User: Which surface of the Mycobacteriaceae addiction module antitoxin does this antibody Fv cover?

Target: MARVQLTDDAKDDIRGLDGSVRTRVLKDLKKLEVSPSQRGDPLGSRNSGNLTGLRKLYVGPNKGYRAVFAAEGDDLAVVMVVAARADAECYEMAVARLTLMSDQNQQSEMVGLLRSIMGH

Starting design: VH: QITLKESGPTLVKPTQTLTLTCTFSGFSLSTSEVGVSWIRQPPGKALEWLALIRWNNEKYNNPSLKSRLTVTKDTSKNQVVLTMTNMDPVDTATYYCARTVSARVFGYWGQGTLVTVSS VL: DIQMTQSPSSLSTSVGDRVTITCRASQGLDMFLAWYQQKPGKAPKLLIYEVTKLHSGVASRFSGSGSGTDFTFTISSLQPEDVATYFCQQDGSIPLTFGQGTKLEIK

Modelled complex:
């Protein structure tokens, strides 16, 4: 079973949701405990640099939201963004958050995975 | 090592404005994804959250005190400043500044400063 | 505002005993609940966040559990240095709110 972790920014995204939506989103994110590297779809852009390994998963009531996450095999999934599915800028949001990431407020394995994505 | 320390007046008269400064070290409020918050505790009573300012300059104030509170930061000096207007004896409390560890959860606290509001 | 209500308000027990303190929220919190320890004249110390996660340097005898509106803080075997006031905090909604505290003493 993979560990599913949320960045502080992803937690803030979730705090902004209505209570019933928030509960459903968190329930759907627990699905990343199983084979996270095979869940959802790759999320990438040729115009956004060398980011690899980012994936998206549709979550929430009527799959109205996207969770942007990274996975390390079947061991770890890190959720970085939760945004309305109609929000066209969730990839750019993930990139901005990666660029501004700090070690001091994150778990070390989370930081290691997210920094490896930036180096590719 | 992360440290925070509150400074400012310990005695304030009713109606005056309180200005408290939180000086911290061991992290940067410009490059770390953290926040600094002000929390107060009246003698013998529960903690009351006042304000939060984040690294990206997002600011949150307790709605019960909304127009009385201003929070600002000076990242070059590693300082956060709280201004609270129209002080009243009921505002007598120990005032803490604290750094977040999980967005809105406080893992590092200053020692606190008692502010007494009295004629 | 989300109100946090703790039970009991005070507790006196013996070294080595299991201690249980409860916290009830007026609205569901999901994962947004923390526990603090505060000794007289000192700043609060974070023990547990996100319901179950121990903060760095916190002894393993402290634990948390619960979901929805009902949360439990447990000390598996009370030690003399655990004499303090304990309180919960919700961080799922602004304003952030704290419980009134539970004063823990040793008989």
């Amino acid at each position: 079973m993979a560990r599913v972790q949320l960045t502080d920014d992803a937690k803030d995204d979730i705090r902004g949701l209505d209570g019933s939506v928030r509960t459903r989103v968190l329930k759907d994110l627990k699905k990343l405990e199983v084979s996270p590297s095979q869940r959802g779809d790759p999320l990438g852009s040729r115009n956004s640099g060398n980011l690899t390994g980012l994936r998206k998963l549709y979550v929430g009531p009527n799959k109205g939201y996207r969770a942007v996450f990274a996975a390390e095999g079947d061991d770890l999934a890190v959720v970085m963004v939760v945004a309305a599915r109609a929000d066209a800028e969730c990839y750019e949001m993930a990139v901005a958050r990666l660029t501004l990431m700090s070690d001091q407020n994150q778990q070390s394995e989370m930081v290691g995975l997210l920094r490896s994505i930036m180096g590719h | 090592q992360i440290t925070l320390k509150e400074s400012g007046p310990t005695l304030v008269k009713p109606t005056q404005t309180l200005t408290l400064t939180c000086t911290f070290s061991g992290f940067s409020l410009s490059t770390s994804e953290v926040g600094v918050s002000w929390i107060r505790q009246p003698p013998g009573k529960a903690l009351e959250w006042l304000a939060l300012i984040r690294w990206n300059n997002e600011k949150y104030n307790n709605p019960s005190l909304k127009s009385r509170l201003t929070v600002t930061k000076d990242t070059s000096k590693n300082q956060v400043v709280l201004t609270m207007t129209n002080m009243d004896p009921v505002d007598t409390a120990t005032y803490y500044c604290a750094r977040t560890v999980s967005a809105r959860v406080f893992g590092y606290w200053g020692q606190g400063t008692l502010v007494t509001v009295s004629s | 505002d989300i109100q946090m209500t703790q039970s009991p308000s005070s507790l006196s027990t013996s070294v080595g005993d299991r201690v249980t303190i409860t916290c009830r929220a007026s609205q569901g919190l999901d994962m947004f609940l923390a526990w603090y320890q505060q000794k007289p004249g000192k700043a609060p110390k974070l023990l547990i966040y996100e319901v179950t996660k121990l903060h760095s340097g916190v002894a393993s005898r402290f634990s948390g559990s619960g979901s929805g509106t009902d949360f439990t803080f447990t000390i598996s075997s009370l030690q003399p240095e655990d004499v303090a006031t304990y309180f919960c905090q919700q961080d799922g909604s602004i304003p952030l709110t704290f419980g009134q505290g539970t004063k823990l003493e040793i008989k």

Expert: It covers a largely helical face carrying the target's charged K11, D12, R15 and R22 beside nonpolar I14 and L26, and reaches a loop at Q104. Numbering is sequential along each chain, with antibody residues marked heavy or light. Every structure and binding effect here is computed, not measured.

User: What does light E50→W do?

Expert: Light E50, in CDR-L2, forms a salt bridge with target K11. Predicted binding is far weaker with tryptophan. The mutant has no reliable pose, but losing the charge pair is a likely cause.

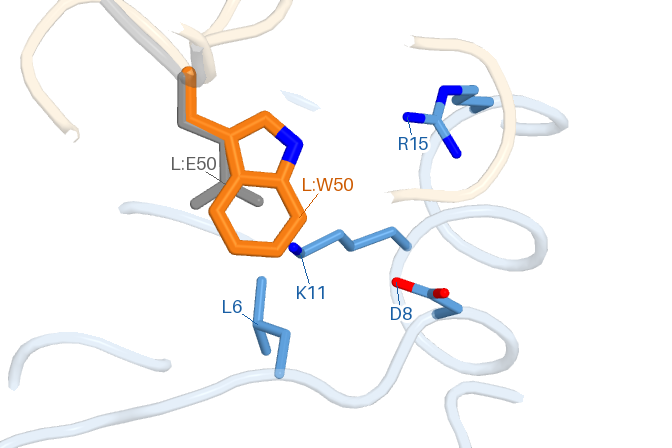
Light E50→W overlaid on the baseline pose near target K11, with the old side chain gray, the new one orange and target residues blue. Only one of the repeated predictions is pictured each time, with dashes for its possible hydrogen bonds; the text follows the consensus of the predictions, so the two can differ.

User: And heavy R54→S?

Expert: This CDR-H2 arginine pairs with target D12. The mutant underperforms in silico. Its placement is uncertain, though a short, neutral serine presumably cannot replace the salt bridge.

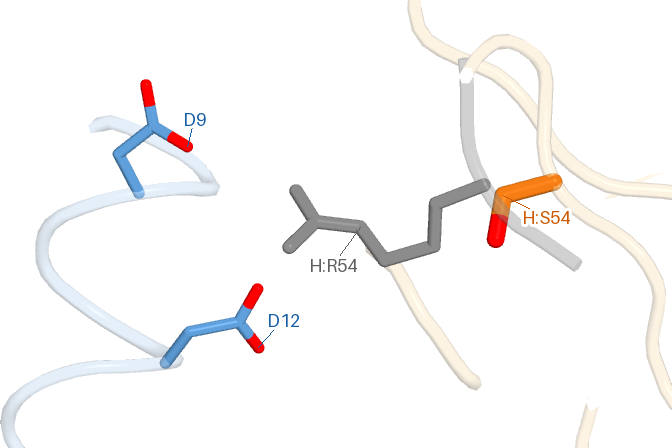
Heavy R54→S beside target D9 and D12.

User: What about light M31→F?

Expert: Light M31, in CDR-L1, nestles against target L6, K11 and L26. The modelled interaction gets much weaker. No dependable structure emerges; a rigid ring may not fit where flexible methionine does.

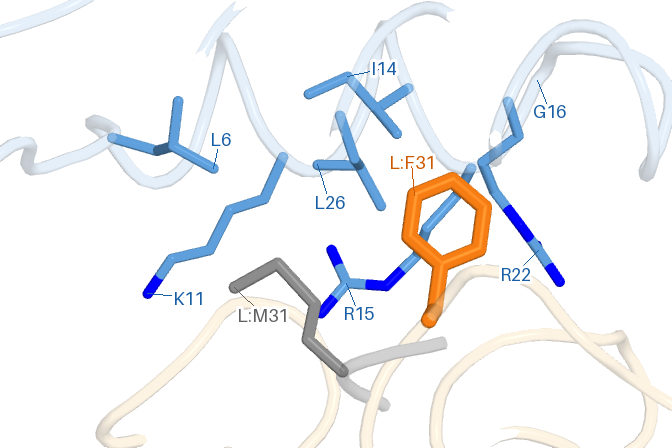
Light M31→F overlaid on the baseline pose among target L6, K11 and L26.

User: Next door, light D30→S?

Expert: The aspartate bridges to target R22, hydrogen-bonds to T23 and rests against T23 and L26. Serine is predicted to weaken binding. Its contacts are unresolved, but it probably gives up the attraction to target R22.

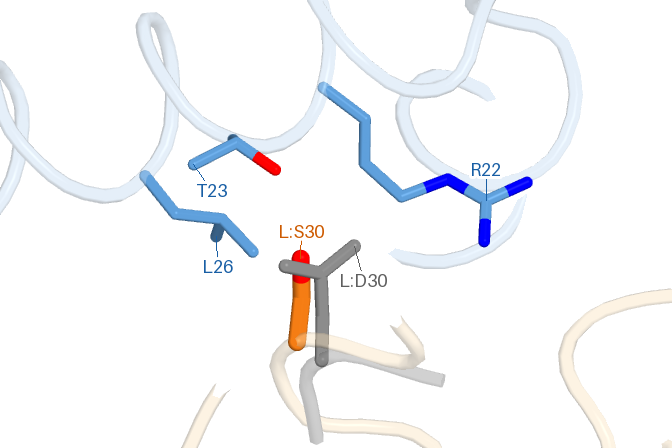
Light D30→S with target R22, T23 and L26.

User: How does heavy A103→R fare?

Expert: This CDR-H3 alanine only grazes target D12 and R15. Predicted binding is far weaker. With no trustworthy pose, crowding and repulsion from target R15 are only possible explanations.

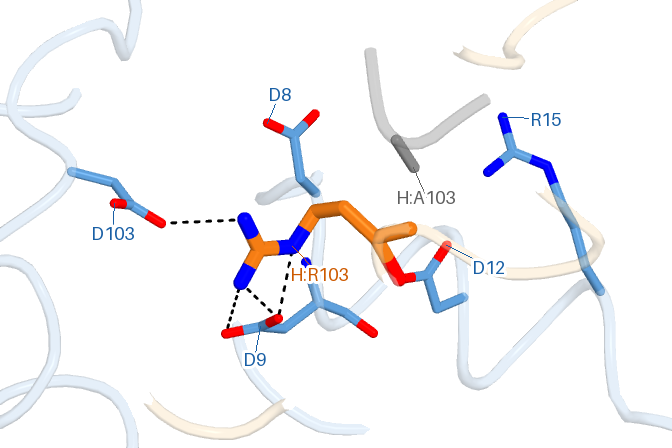
Heavy A103→R near target D8, D12 and R15.

User: What happens with light E50→Q?

Expert: Glutamine replaces the acidic partner of target K11, and the mutant underperforms badly in silico. It cannot be placed reliably. Since glutamine is about glutamate's size, this result and the tryptophan one together suggest that the charge matters.

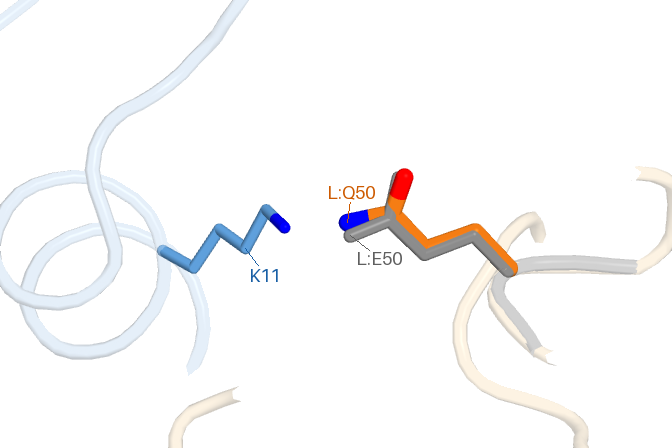
Light E50→Q overlaid on the baseline pose beside target K11.

User: And heavy S32→F?

Expert: Heavy S32, in CDR-H1, hydrogen-bonds to target Q104. The edit is predicted to strengthen binding and joins the baseline. The ring lies against target M101, and the pose shifts: heavy E33 now touches target T7 and hydrogen-bonds to the D8 backbone, though near that residue's like charge. Burying nonpolar surface plausibly helps, as may the shift.

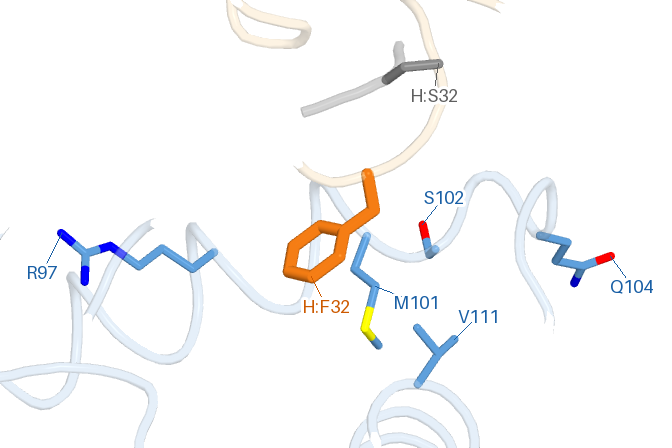
Heavy S32→F among target M101, Q104 and V111.

User: What does heavy R104→D do?

Expert: In the new baseline, this CDR-H3 arginine pairs with target D12 and leans on R15 despite their shared positive charge. The modelled interaction gets far weaker. The geometry is uncertain, but aspartate would forfeit the salt bridge and could repel target D12.

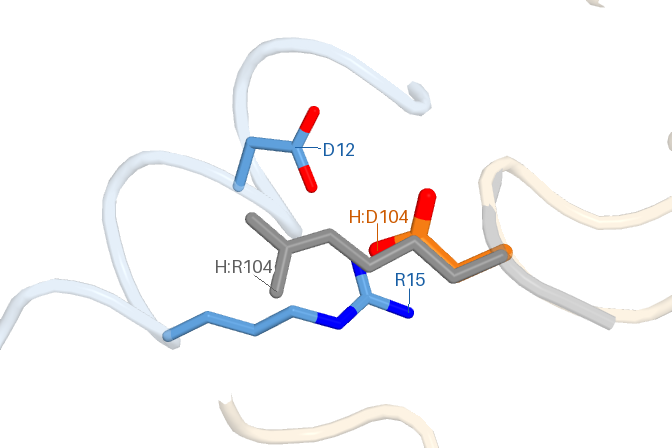
Heavy R104→D overlaid on the baseline pose near target D12 and R15.

User: How about heavy S102→H?

Expert: This CDR-H3 serine hydrogen-bonds to target K11 and has a backbone hydrogen bond with R15. Predicted binding is weaker. Histidine merely brushes target D8, K11 and R15, and heavy E33 loses its packing against target T7, so the larger side chain probably disrupts a close polar fit.

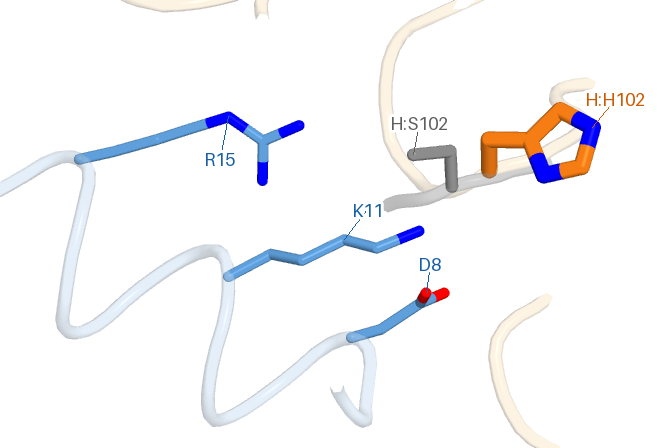
Heavy S102→H with target D8, K11 and R15.

User: And heavy E58→K?

Expert: Heavy E58, in CDR-H2, sits near target D12, another acid. The mutant outperforms in silico and becomes the baseline. Lysine forms a salt bridge with target D9, while heavy F32 gains contact with target V111 and heavy E33 is no longer close to target D9. Trading repulsion for attraction is the likely benefit.

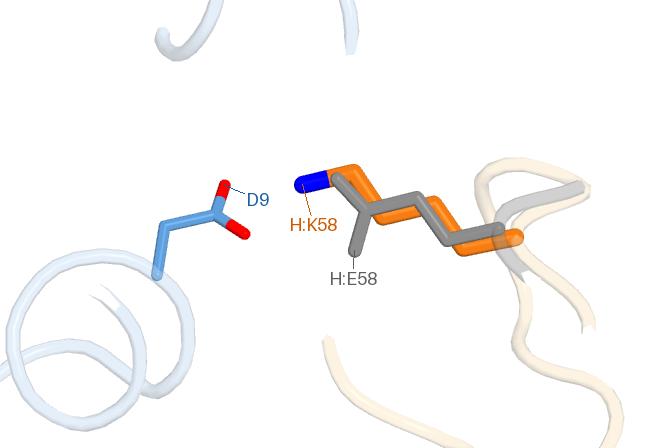
Heavy E58→K beside target D9.

User: What comes of heavy R54→Y?

Expert: The arginine now bridges to both target D9 and D12. Tyrosine is predicted to weaken binding sharply. No pose is convincing, but like serine it removes a positive charge that this acidic patch appears to need.

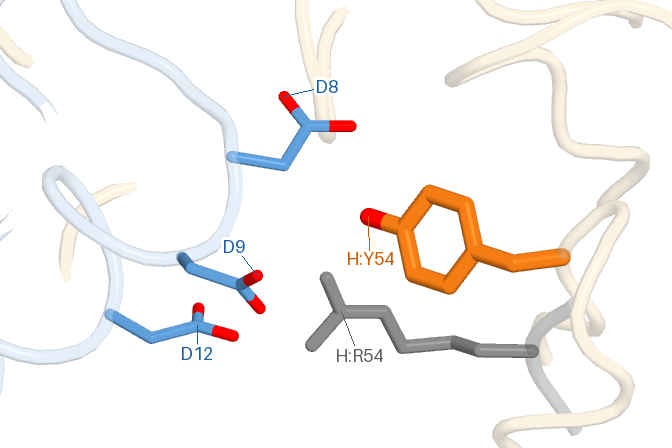
Heavy R54→Y near target D8, D9 and D12.

User: What about light G92→L?

Expert: In the baseline, this CDR-L3 glycine hardly reaches target R15. The modelled interaction gets stronger, and the edit is carried forward. Leucine settles against target R15 and R22, and heavy S30 gains a backbone hydrogen bond with target Q104. Arginines have nonpolar stems, which leucine may help cover.

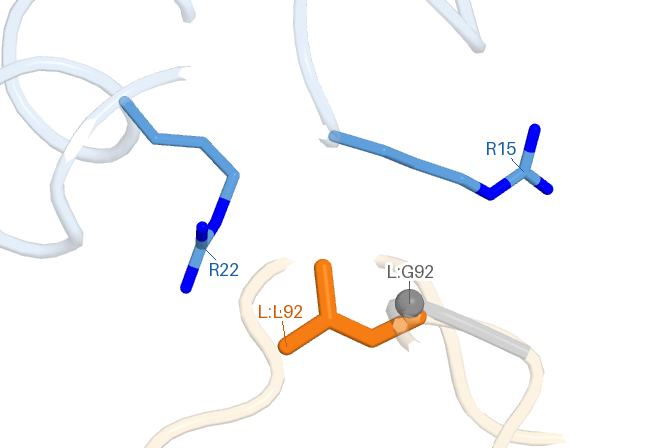
Light G92→L with target R15 and R22.

User: And light D91→Y?

Expert: The aspartate holds target R15 through a salt bridge and a backbone hydrogen bond. Predicted binding is much weaker. Tyrosine keeps only the backbone bond, and packing against target K11 passes from light M31 to light F32. The lost charge pair probably outweighs a new backbone bond between light L92 and target R15.

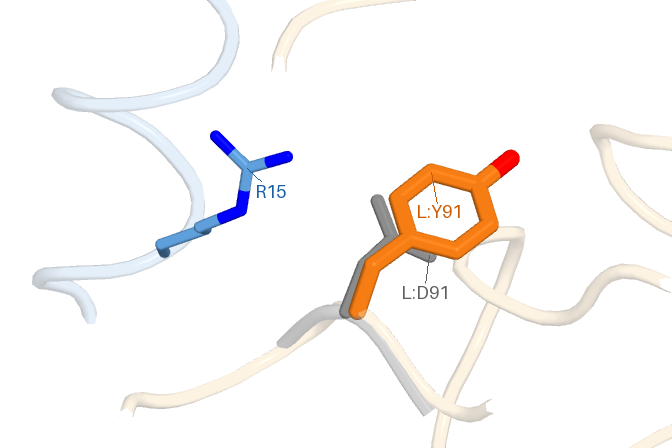
Light D91→Y beside target R15.

User: How does light L92→K fare?

Expert: The leucine lies against target R15 and R22. This mutant underperforms by a wide margin in silico. Lysine makes a backbone hydrogen bond with target R15 but brings positive charge near R22, a likely source of repulsion. Heavy R54 also loses its bridge to target D12.

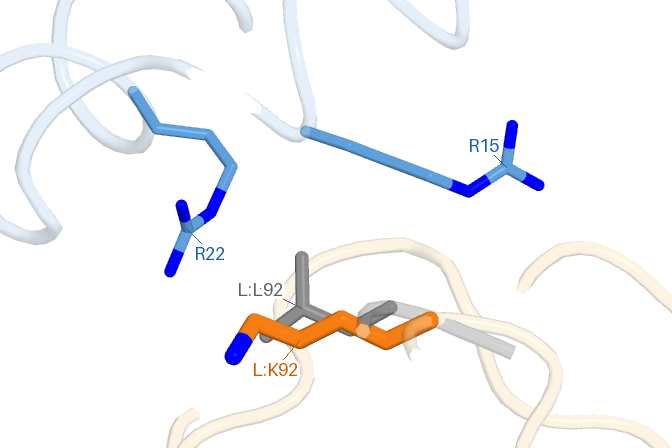
Light L92→K near target R15 and R22.

User: What does heavy A103→L do?

Expert: The alanine now rests on target D8. Leucine is predicted to weaken binding. It keeps that contact, but heavy S30, F32 and E33 lose contacts with target Q104, V111 and T7, respectively. As with arginine, the extra bulk may be hard to accommodate.

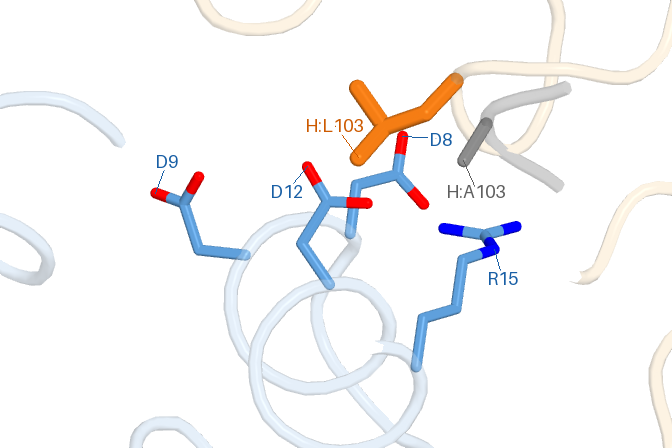
Heavy A103→L among target D8, D9, D12 and R15.

User: And heavy R104→W?

Expert: The arginine still pairs with target D12 and lies along R15. The modelled interaction gets weaker. Tryptophan keeps the packing, and heavy A103 gains a backbone hydrogen bond with target D8, but the salt bridge is gone. Retained packing and a neutral ring may explain why it costs less than aspartate.

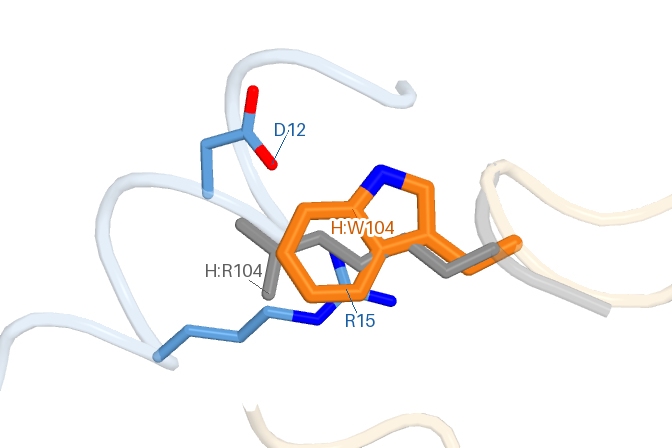
Heavy R104→W with target D12 and R15.

User: What about heavy W55→N?

Expert: This CDR-H2 tryptophan just skims target L100. Predicted binding is about the same, so the baseline stays. Asparagine makes no lasting target contact, while heavy A103 gains a backbone hydrogen bond with target D8. The ring seems to contribute little.

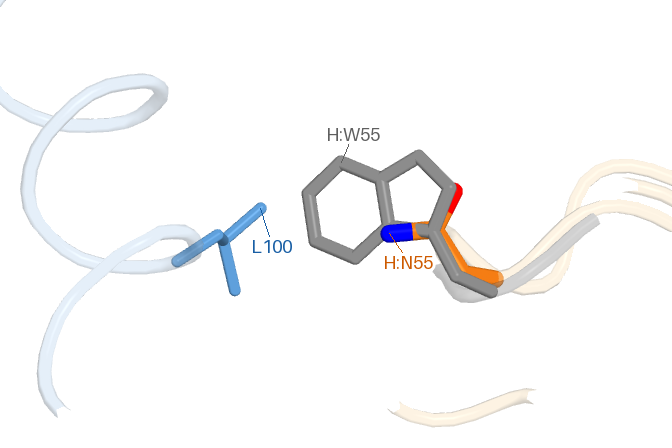
Heavy W55→N near target L100.

User: Which design comes out best overall?

Expert: The one combining heavy S32→F, heavy E58→K and light G92→L. Its predicted binding is far stronger than the starting design's, and its interface is modelled with confidence.

Final design: VH: QITLKESGPTLVKPTQTLTLTCTFSGFSLSTFEVGVSWIRQPPGKALEWLALIRWNNKKYNNPSLKSRLTVTKDTSKNQVVLTMTNMDPVDTATYYCARTVSARVFGYWGQGTLVTVSS VL: DIQMTQSPSSLSTSVGDRVTITCRASQGLDMFLAWYQQKPGKAPKLLIYEVTKLHSGVASRFSGSGSGTDFTFTISSLQPEDVATYFCQQDLSIPLTFGQGTKLEIK

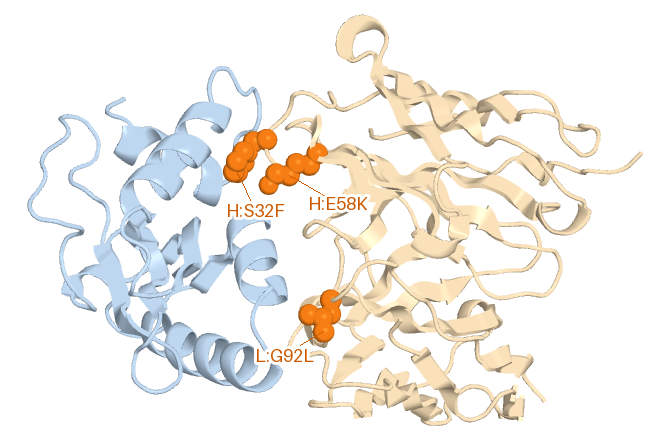
The whole final complex, with the target pale blue, the binder pale orange and side chains that differ from the start as orange spheres.

User: What does this target want from a binder?

Expert: The predictions favor matching charge patch by patch. Acids at light 30, 50 and 91 meet target R22, K11 and R15, respectively, while positive side chains at heavy 54, 58 and 104 meet the patch formed by target D9 and D12. They also favor fitted nonpolar packing: phenylalanine at heavy 32 against target M101 and V111, methionine at light 31 against target L6 and L26, and leucine at light 92 against target R15 and R22.

Small residues do best in the models at heavy 102 and 103, where serine supplies a hydrogen bond and alanine a compact contact. The predictions argue against enlarging those two, removing the salt bridges, placing phenylalanine at light 31, or putting a positive charge at light 92 beside the target's arginines.